# Designing a nanobody against a Burkholderiales DUF7684 protein

How do you bind a surface where carboxylates crowd beside exposed hydrophobic side chains? Burying an acid costs hydration that a partner must repay, while the greasy patches call for a close fit. That was the problem posed by this site on a DUF7684 domain-containing protein from Burkholderiales.

Target: MSYSGKIVLFSASGYRPERDDVFLRDLLAARIELFCAVGVDAEKWEDALDWICIGEDELGEYVIVTTAHKDESLAEVVAFAEAFETRVPHSVQVVHR

Starting nanobody: QVQLVESGGGLVQVGGSLRLSCVVSGSTFRYADIGWYRQAPGKRREMVADISKRGRTDYAGSVKGRFTISRDNAKKTSYLQMNNVKPEDTGVYYCRLLAGDAYWGQGTQVTVSS

Folding the sequences together gives this model.
Amino acid sequence: MSYSGKIVLFSASGYRPERDDVFLRDLLAARIELFCAVGVDAEKWEDALDWICIGEDELGEYVIVTTAHKDESLAEVVAFAEAFETRVPHSVQVVHR
Amino acid sequence: QVQLVESGGGLVQVGGSLRLSCVVSGSTFRYADIGWYRQAPGKRREMVADISKRGRTDYAGSVKGRFTISRDNAKKTSYLQMNNVKPEDTGVYYCRLLAGDAYWGQGTQVTVSS
């Protein structure tokens, strides 16, 4: 699956490692620049990807910028992600889980 | 674009103190880890101190207890407080921001005189 360099994850049911870690590792393998979590378990999603970036890295590491938005609507978080400056331009892709 | 500008370098006597600053442009600072590295002539660039976006710090063994890293998200600035400096602390000090790949500043020279 092809991912944009800017991902907004809308979490309806929460973070579940056995279901979701493959997806998060795919984001790291794709070297995305920004991951914004909104909805249920937003902070857990943020922490999970942070952990995955640390565990996959060598010296000279790649670390996705992650944010968690527990009190914002999806539309507000999309606007945040659109305005976020990245190394190259990306459109925002919303992923529902 | 993200730019990092170090300042505060210069000449300092052995046992003295110096504070380095790294100002970061753009909105990325608060969401990224930031660190200080140094390079002496003829040597590899080495980690000195790191501070995560959540404030967790880590230090090279050679500077523990003498150097303190901090960050001020409102000013988009990291500080390296260097106390009780030694001749081996001489070198160019670089600020590093890790957001995807690393961003590096141009460095600031610190020279410790006896």

All structures and outcomes here came from computational prediction, and none was measured. Numbering runs sequentially along each chain, without an antibody numbering scheme. Substitutions always refer to the nanobody, and each mutant was built on the running best.

## The hydrophobic patch and the acidic helix

The first mutant was Y31I+L98V+G100S. In CDR1, Y31 had rested against target V65, T67, F80 and F84. In CDR3, L98 had touched target E61 and V63, and G100 had made a backbone hydrogen bond with that valine. Judged against the running best, the predicted hold was far looser. No reliable pose emerged. Shrinking two hydrophobic side chains may have left gaps, but the substitutions could not be separated.

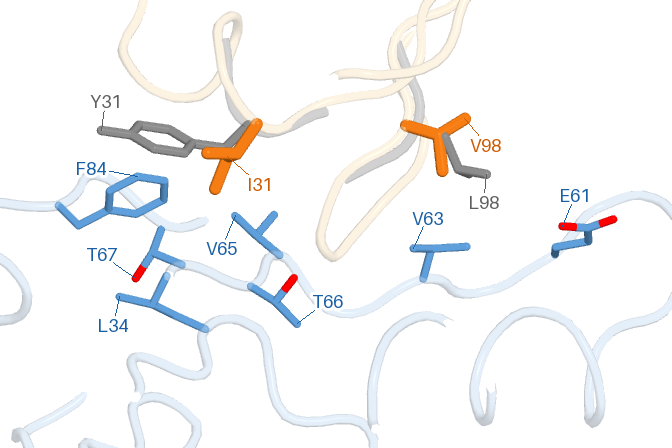
Y31I and L98V overlaid on the earlier pose near target V63, V65 and F84, with old side chains gray, new ones orange and target residues blue. The close-ups each come from a single predicted structure, whose polar contacts are dashed; the text counts only contacts that most of the models share.

In K53A+R54G+A99L, CDR2's K53 had formed salt bridges with target E46 and D50 and hydrogen bonds with T66, while R54 had paired with target E46, D47 and D50. CDR3's A99 had only grazed the target. Carrying these substitutions, the nanobody was expected to bind far more weakly, and it had no dependable placement. Removing both positive charges from an acidic helix was a plausible cause, though A99L may have contributed.

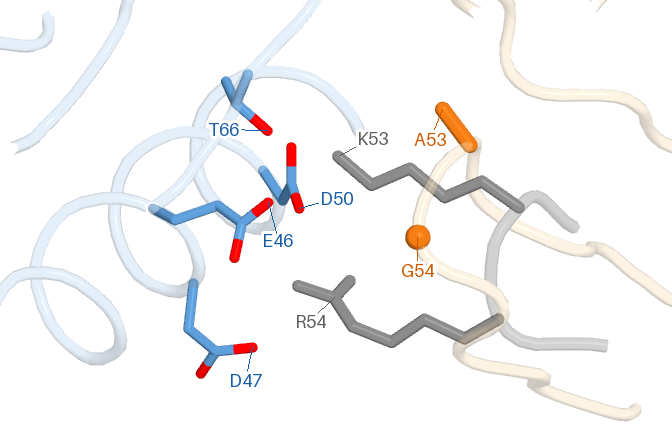
K53A and R54G beside target E46, D47, D50 and T66.

Y31T+G100F+D101A changed the tyrosine on the hydrophobic patch, the glycine bonded to target V63, and CDR3's D101, which had paired with target R31 and touched Y62 and the R87 backbone. By the model's reckoning, this was a much weaker binder. Without a credible pose, no single substitution could be blamed, though threonine would cover much less of the patch than tyrosine.

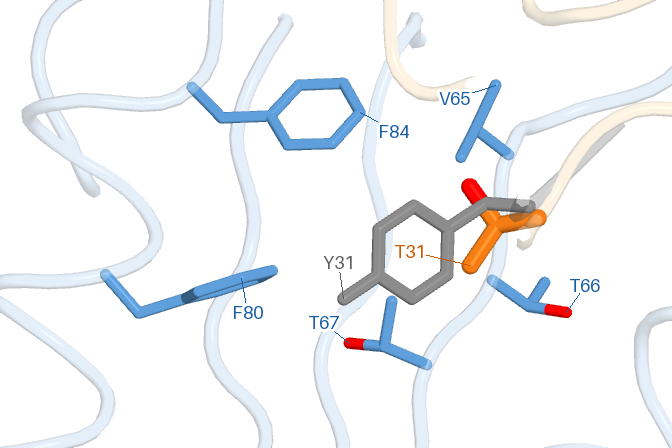
Y31T overlaid on the earlier pose near target V65, T67, F80 and F84.

## Around the CDR1 and CDR3 contacts

A102N replaced a CDR3 alanine that had just brushed target R87. The modelled grip was far looser than the running best's, and the pose became uncertain. So light a contact did not explain the loss.

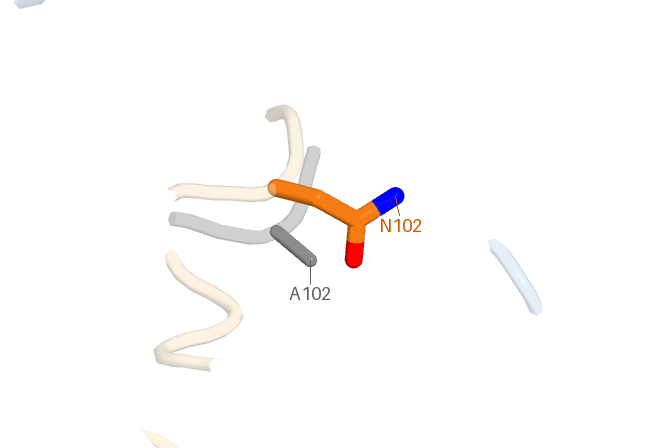
A102N, with no target residue close enough to be drawn.

D33Q removed a charge from a CDR1 position with no consistent target contact. With it, the nanobody was predicted to bind more weakly. It had no reliable pose, and the contacts offered no reason why.

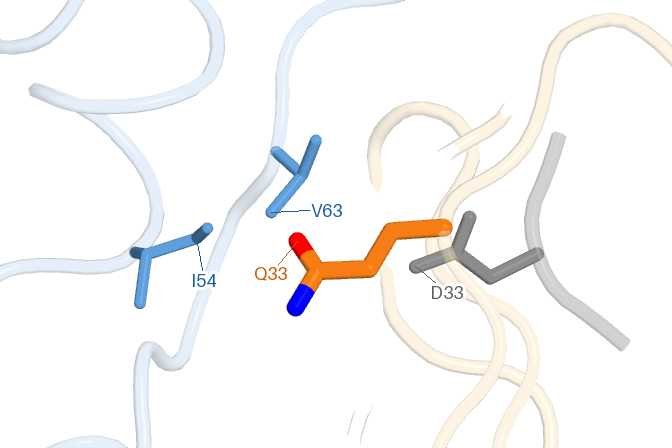
D33Q near target I54 and V63.

A99D put an acid where alanine had skimmed target V63, V65 and R87. The model made this a far weaker binder and could not place it convincingly. A carboxylate beside two valines would probably lose water with little compensation, and the space may also have been tight.

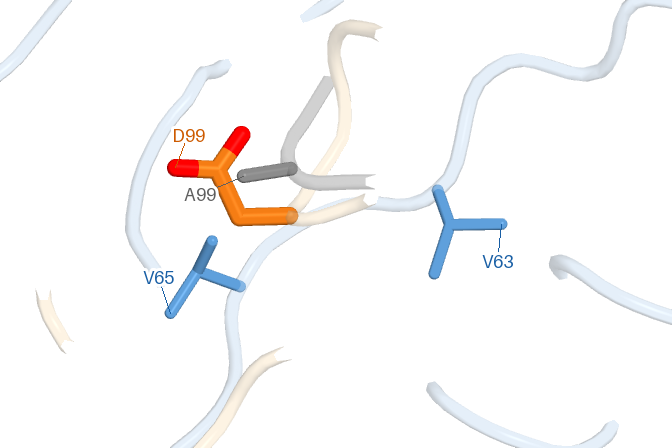
A99D overlaid on the earlier pose beside target V63 and V65.

Y31K exchanged the ring lying on target V65, T67, F80 and F84 for a flexible, charged chain. Against the running best, its computed hold was much looser, with no trustworthy pose. This isolated position 31 and suggested that the patch needed a broad, uncharged partner, consistent with the earlier isoleucine and threonine mutants.

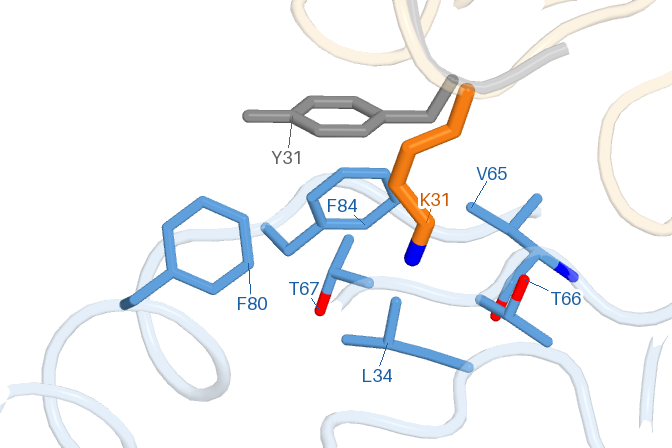
Y31K overlaid on the earlier pose near target V65, T67, F80 and F84.

## The rim around target E85 and R87

S27N lengthened a CDR1 serine that had lightly touched target F84 and E85. Carrying it, the nanobody was predicted to bind more strongly. N27 hydrogen-bonded to the backbone of target E85, probably because its amide reached farther than the hydroxyl had. This became the running best.

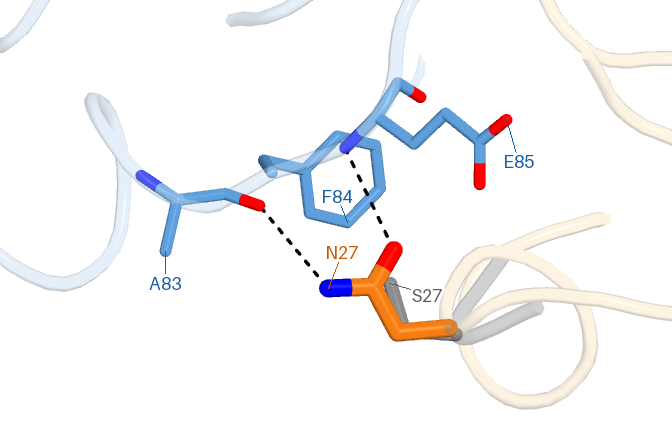
S27N beside target A83, F84 and E85.

D101G removed the side chain that had paired with target R31 and leaned on Y62. By the model's reckoning, the mutant bound about as well as the running best. Only the backbone hydrogen bond to target R87 remained, suggesting that the salt bridge had been worth little, as is common for exposed ion pairs. D101 was retained.

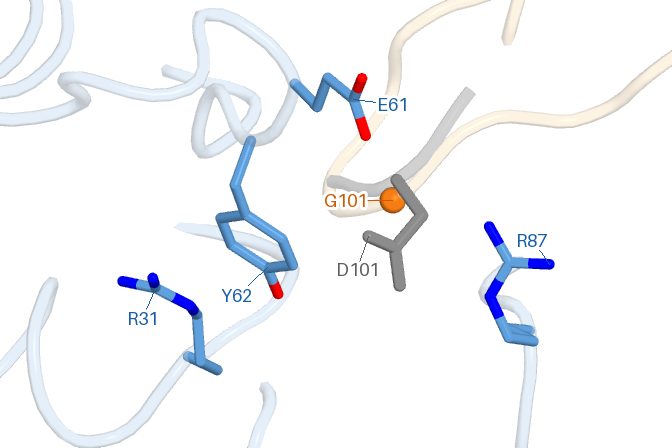
D101G near target R31, Y62 and R87.

N27R+Y31I+L98F altered the asparagine bonded to target E85, the tyrosine then touching target T67, F80 and F84, and the leucine against target V63. The predicted hold was far looser, and no pose was dependable. Losing the tyrosine again could have been enough, but either bulky newcomer might also have interfered.

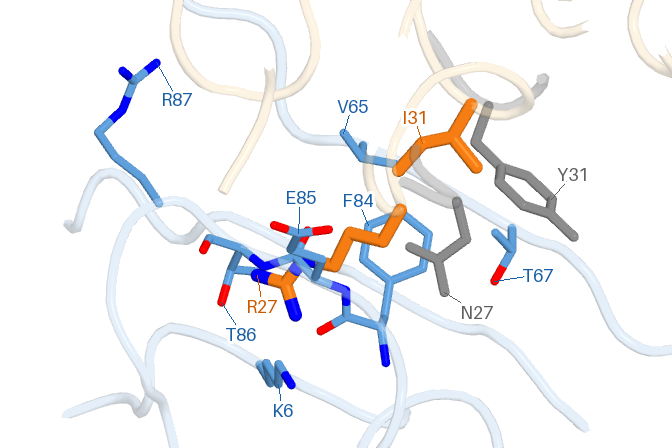
Y31I and N27R overlaid on the earlier pose near target V65, T67, F84 and E85.

## The target strand and its neighbors

G100Y added a ring where glycine had offered only its backbone hydrogen bond to target V63. With this substitution, the nanobody was expected to be a stronger binder. Y100 kept that bond and nestled against target E33, Y62, V65 and R87, so added packing was the likely benefit.

The pose also shifted. Nanobody Y31 traded target F80 for V65, R54 traded target D50 for E43, D101 gained a salt bridge with target R87, and L98 left target V63. G100Y was carried forward.

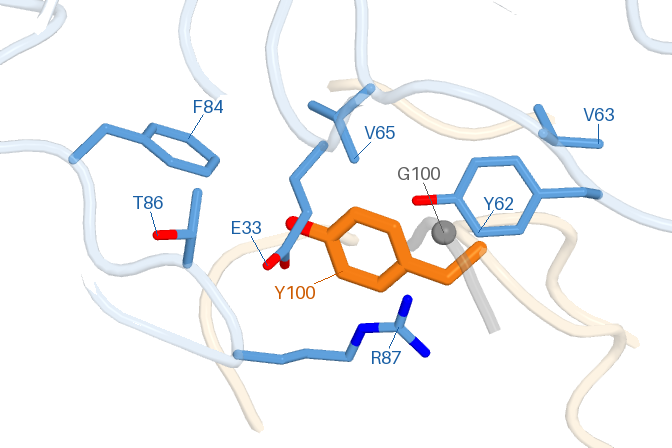
G100Y among target E33, Y62, V63, V65 and R87.

N27S+K53R+Y100N changed the amide bonded to target E85, the lysine held by target E46, D50 and T66, and the newly packed tyrosine. The model rated it a far weaker binder and found no convincing pose. Giving up both earlier gains probably mattered, which left arginine's own effect at position 53 unknown.

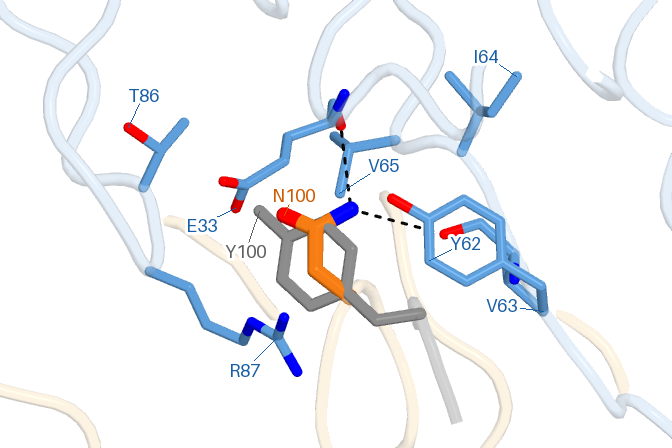
Y100N near target E33, Y62, V63, V65 and R87.

K53H changed only that lysine, which had bridged target E46 and D50 while hydrogen-bonding to T66. Relative to the running best, the modelled grip was much looser, without a reliable pose. Histidine is shorter and mostly neutral at physiological pH, so it probably could not replace an ammonium group among these acids.

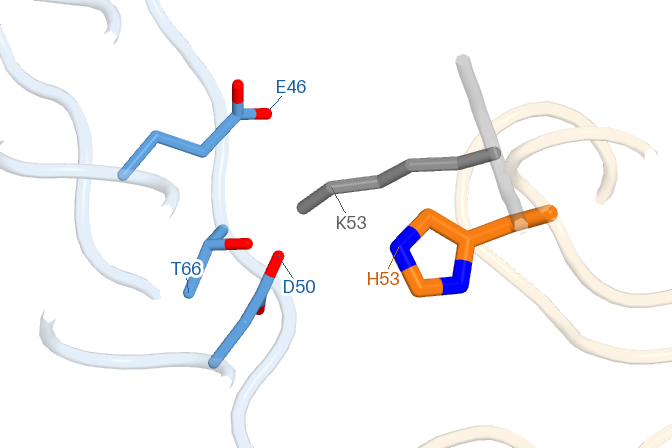
K53H beside target E46, D50 and T66.

## The loop around target G60 and the acidic helix

D101E lengthened the acid then paired with target R87. Carrying it, the nanobody was predicted to bind more tightly. Yet E101 made no persistent target contact, while nanobody L98 regained its contact with target V63. The benefit may have been indirect, but the contacts did not settle it. This became the running best.

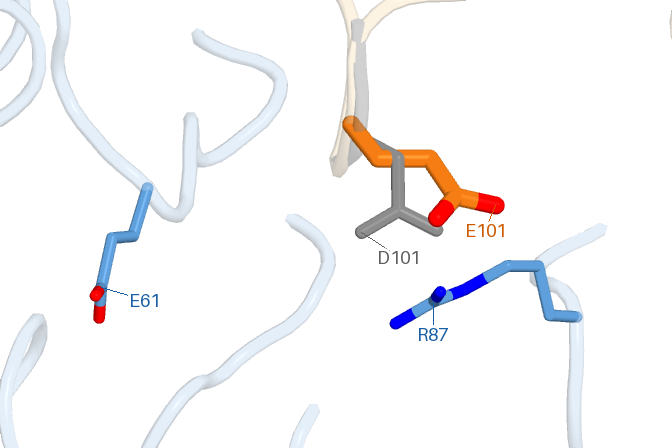
D101E near target E61 and R87.

D33Q+D58N+A102N placed amides in all three CDRs. D33 had been grazing target I54, while D58 and A102 had no regular contacts. By the model's reckoning, the combination was a stronger binder, and it was kept.

Q33 sat against target I54, N102 hydrogen-bonded to the backbone of target G60, and N58 still made no lasting contact. Nanobody Y37 and R96 gained hydrogen bonds to target E58 and its backbone, respectively. On the other hand, nanobody D50 came near that same acid, and L98 lost target V63.

Removing two negative charges may have suited this acidic surface, although no substitution could be credited alone. D33Q and A102N had each scored worse singly in the starting design, so their effects apparently depended on context.

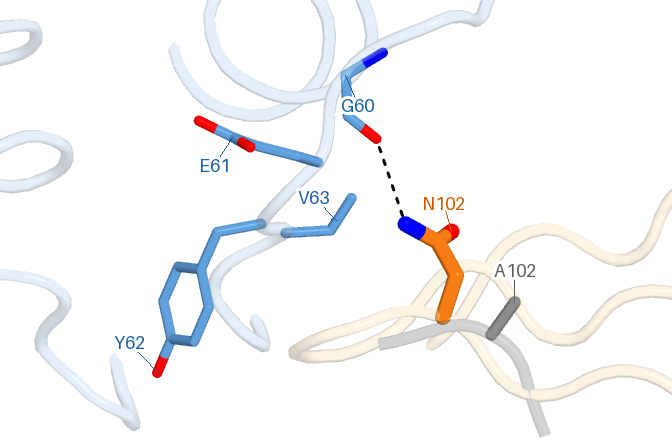
A102N beside target G60, E61, Y62 and V63.

R54L replaced the arginine that had lain against target E43 and paired with E46 and D47. Judged against the running best, its predicted hold was far looser, and its placement was uncertain. Leucine would leave those carboxylates without a countercharge, a reason that also fitted the earlier mutant containing R54G.

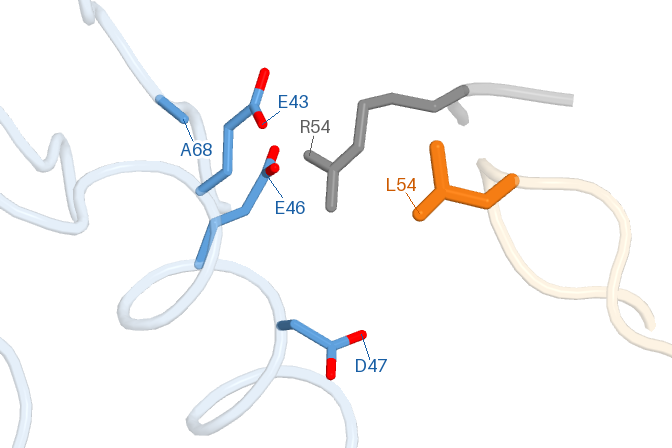
R54L near target E43, E46 and D47.

## What the predictions favor at this site

The best design overall carried S27N+D33Q+D58N+G100Y+D101E+A102N. It was predicted to bind far better than the starting nanobody, with a confidently modelled interface.

Final nanobody: QVQLVESGGGLVQVGGSLRLSCVVSGNTFRYAQIGWYRQAPGKRREMVADISKRGRTNYAGSVKGRFTISRDNAKKTSYLQMNNVKPEDTGVYYCRLLAYENYWGQGTQVTVSS

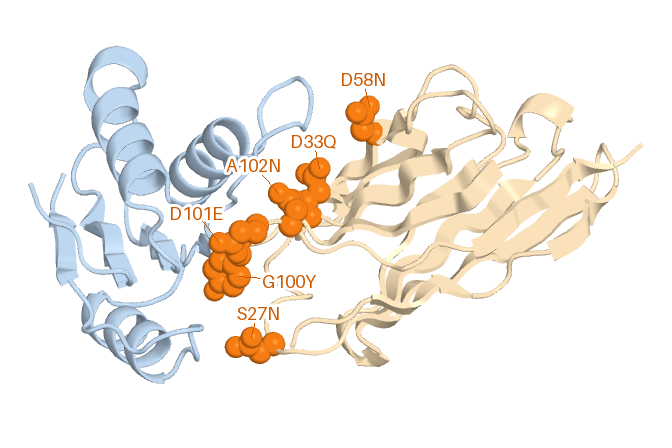
The whole final complex, with the target pale blue, the nanobody pale orange and side chains that differ from the start as orange spheres.

The predictions favored positive charge facing the acidic helix. Nanobody K53 served target E46, D50 and T66, R54 served target E46 and D47, and R56 also paired with target D47 in the final model. They favored tyrosines at two nanobody positions: 31, covering target V65, T67, F80 and F84, and 100, packing around target Y62 while keeping the backbone bond to V63.

At the rim, the preferred design had asparagines at nanobody positions 27 and 102, bonded to the target backbone, and Q33 and L98 against target I54. The latter three contacts arose only in combination. Position 101 tolerated glycine but favored glutamate over aspartate, and in the final model E101 touched target Y62 and paired with R87.

The changes to avoid, on these predictions, were removing the positive charge at nanobody position 53 or 54, replacing the ring at 31, and putting an acid at 99 beside the target's valines.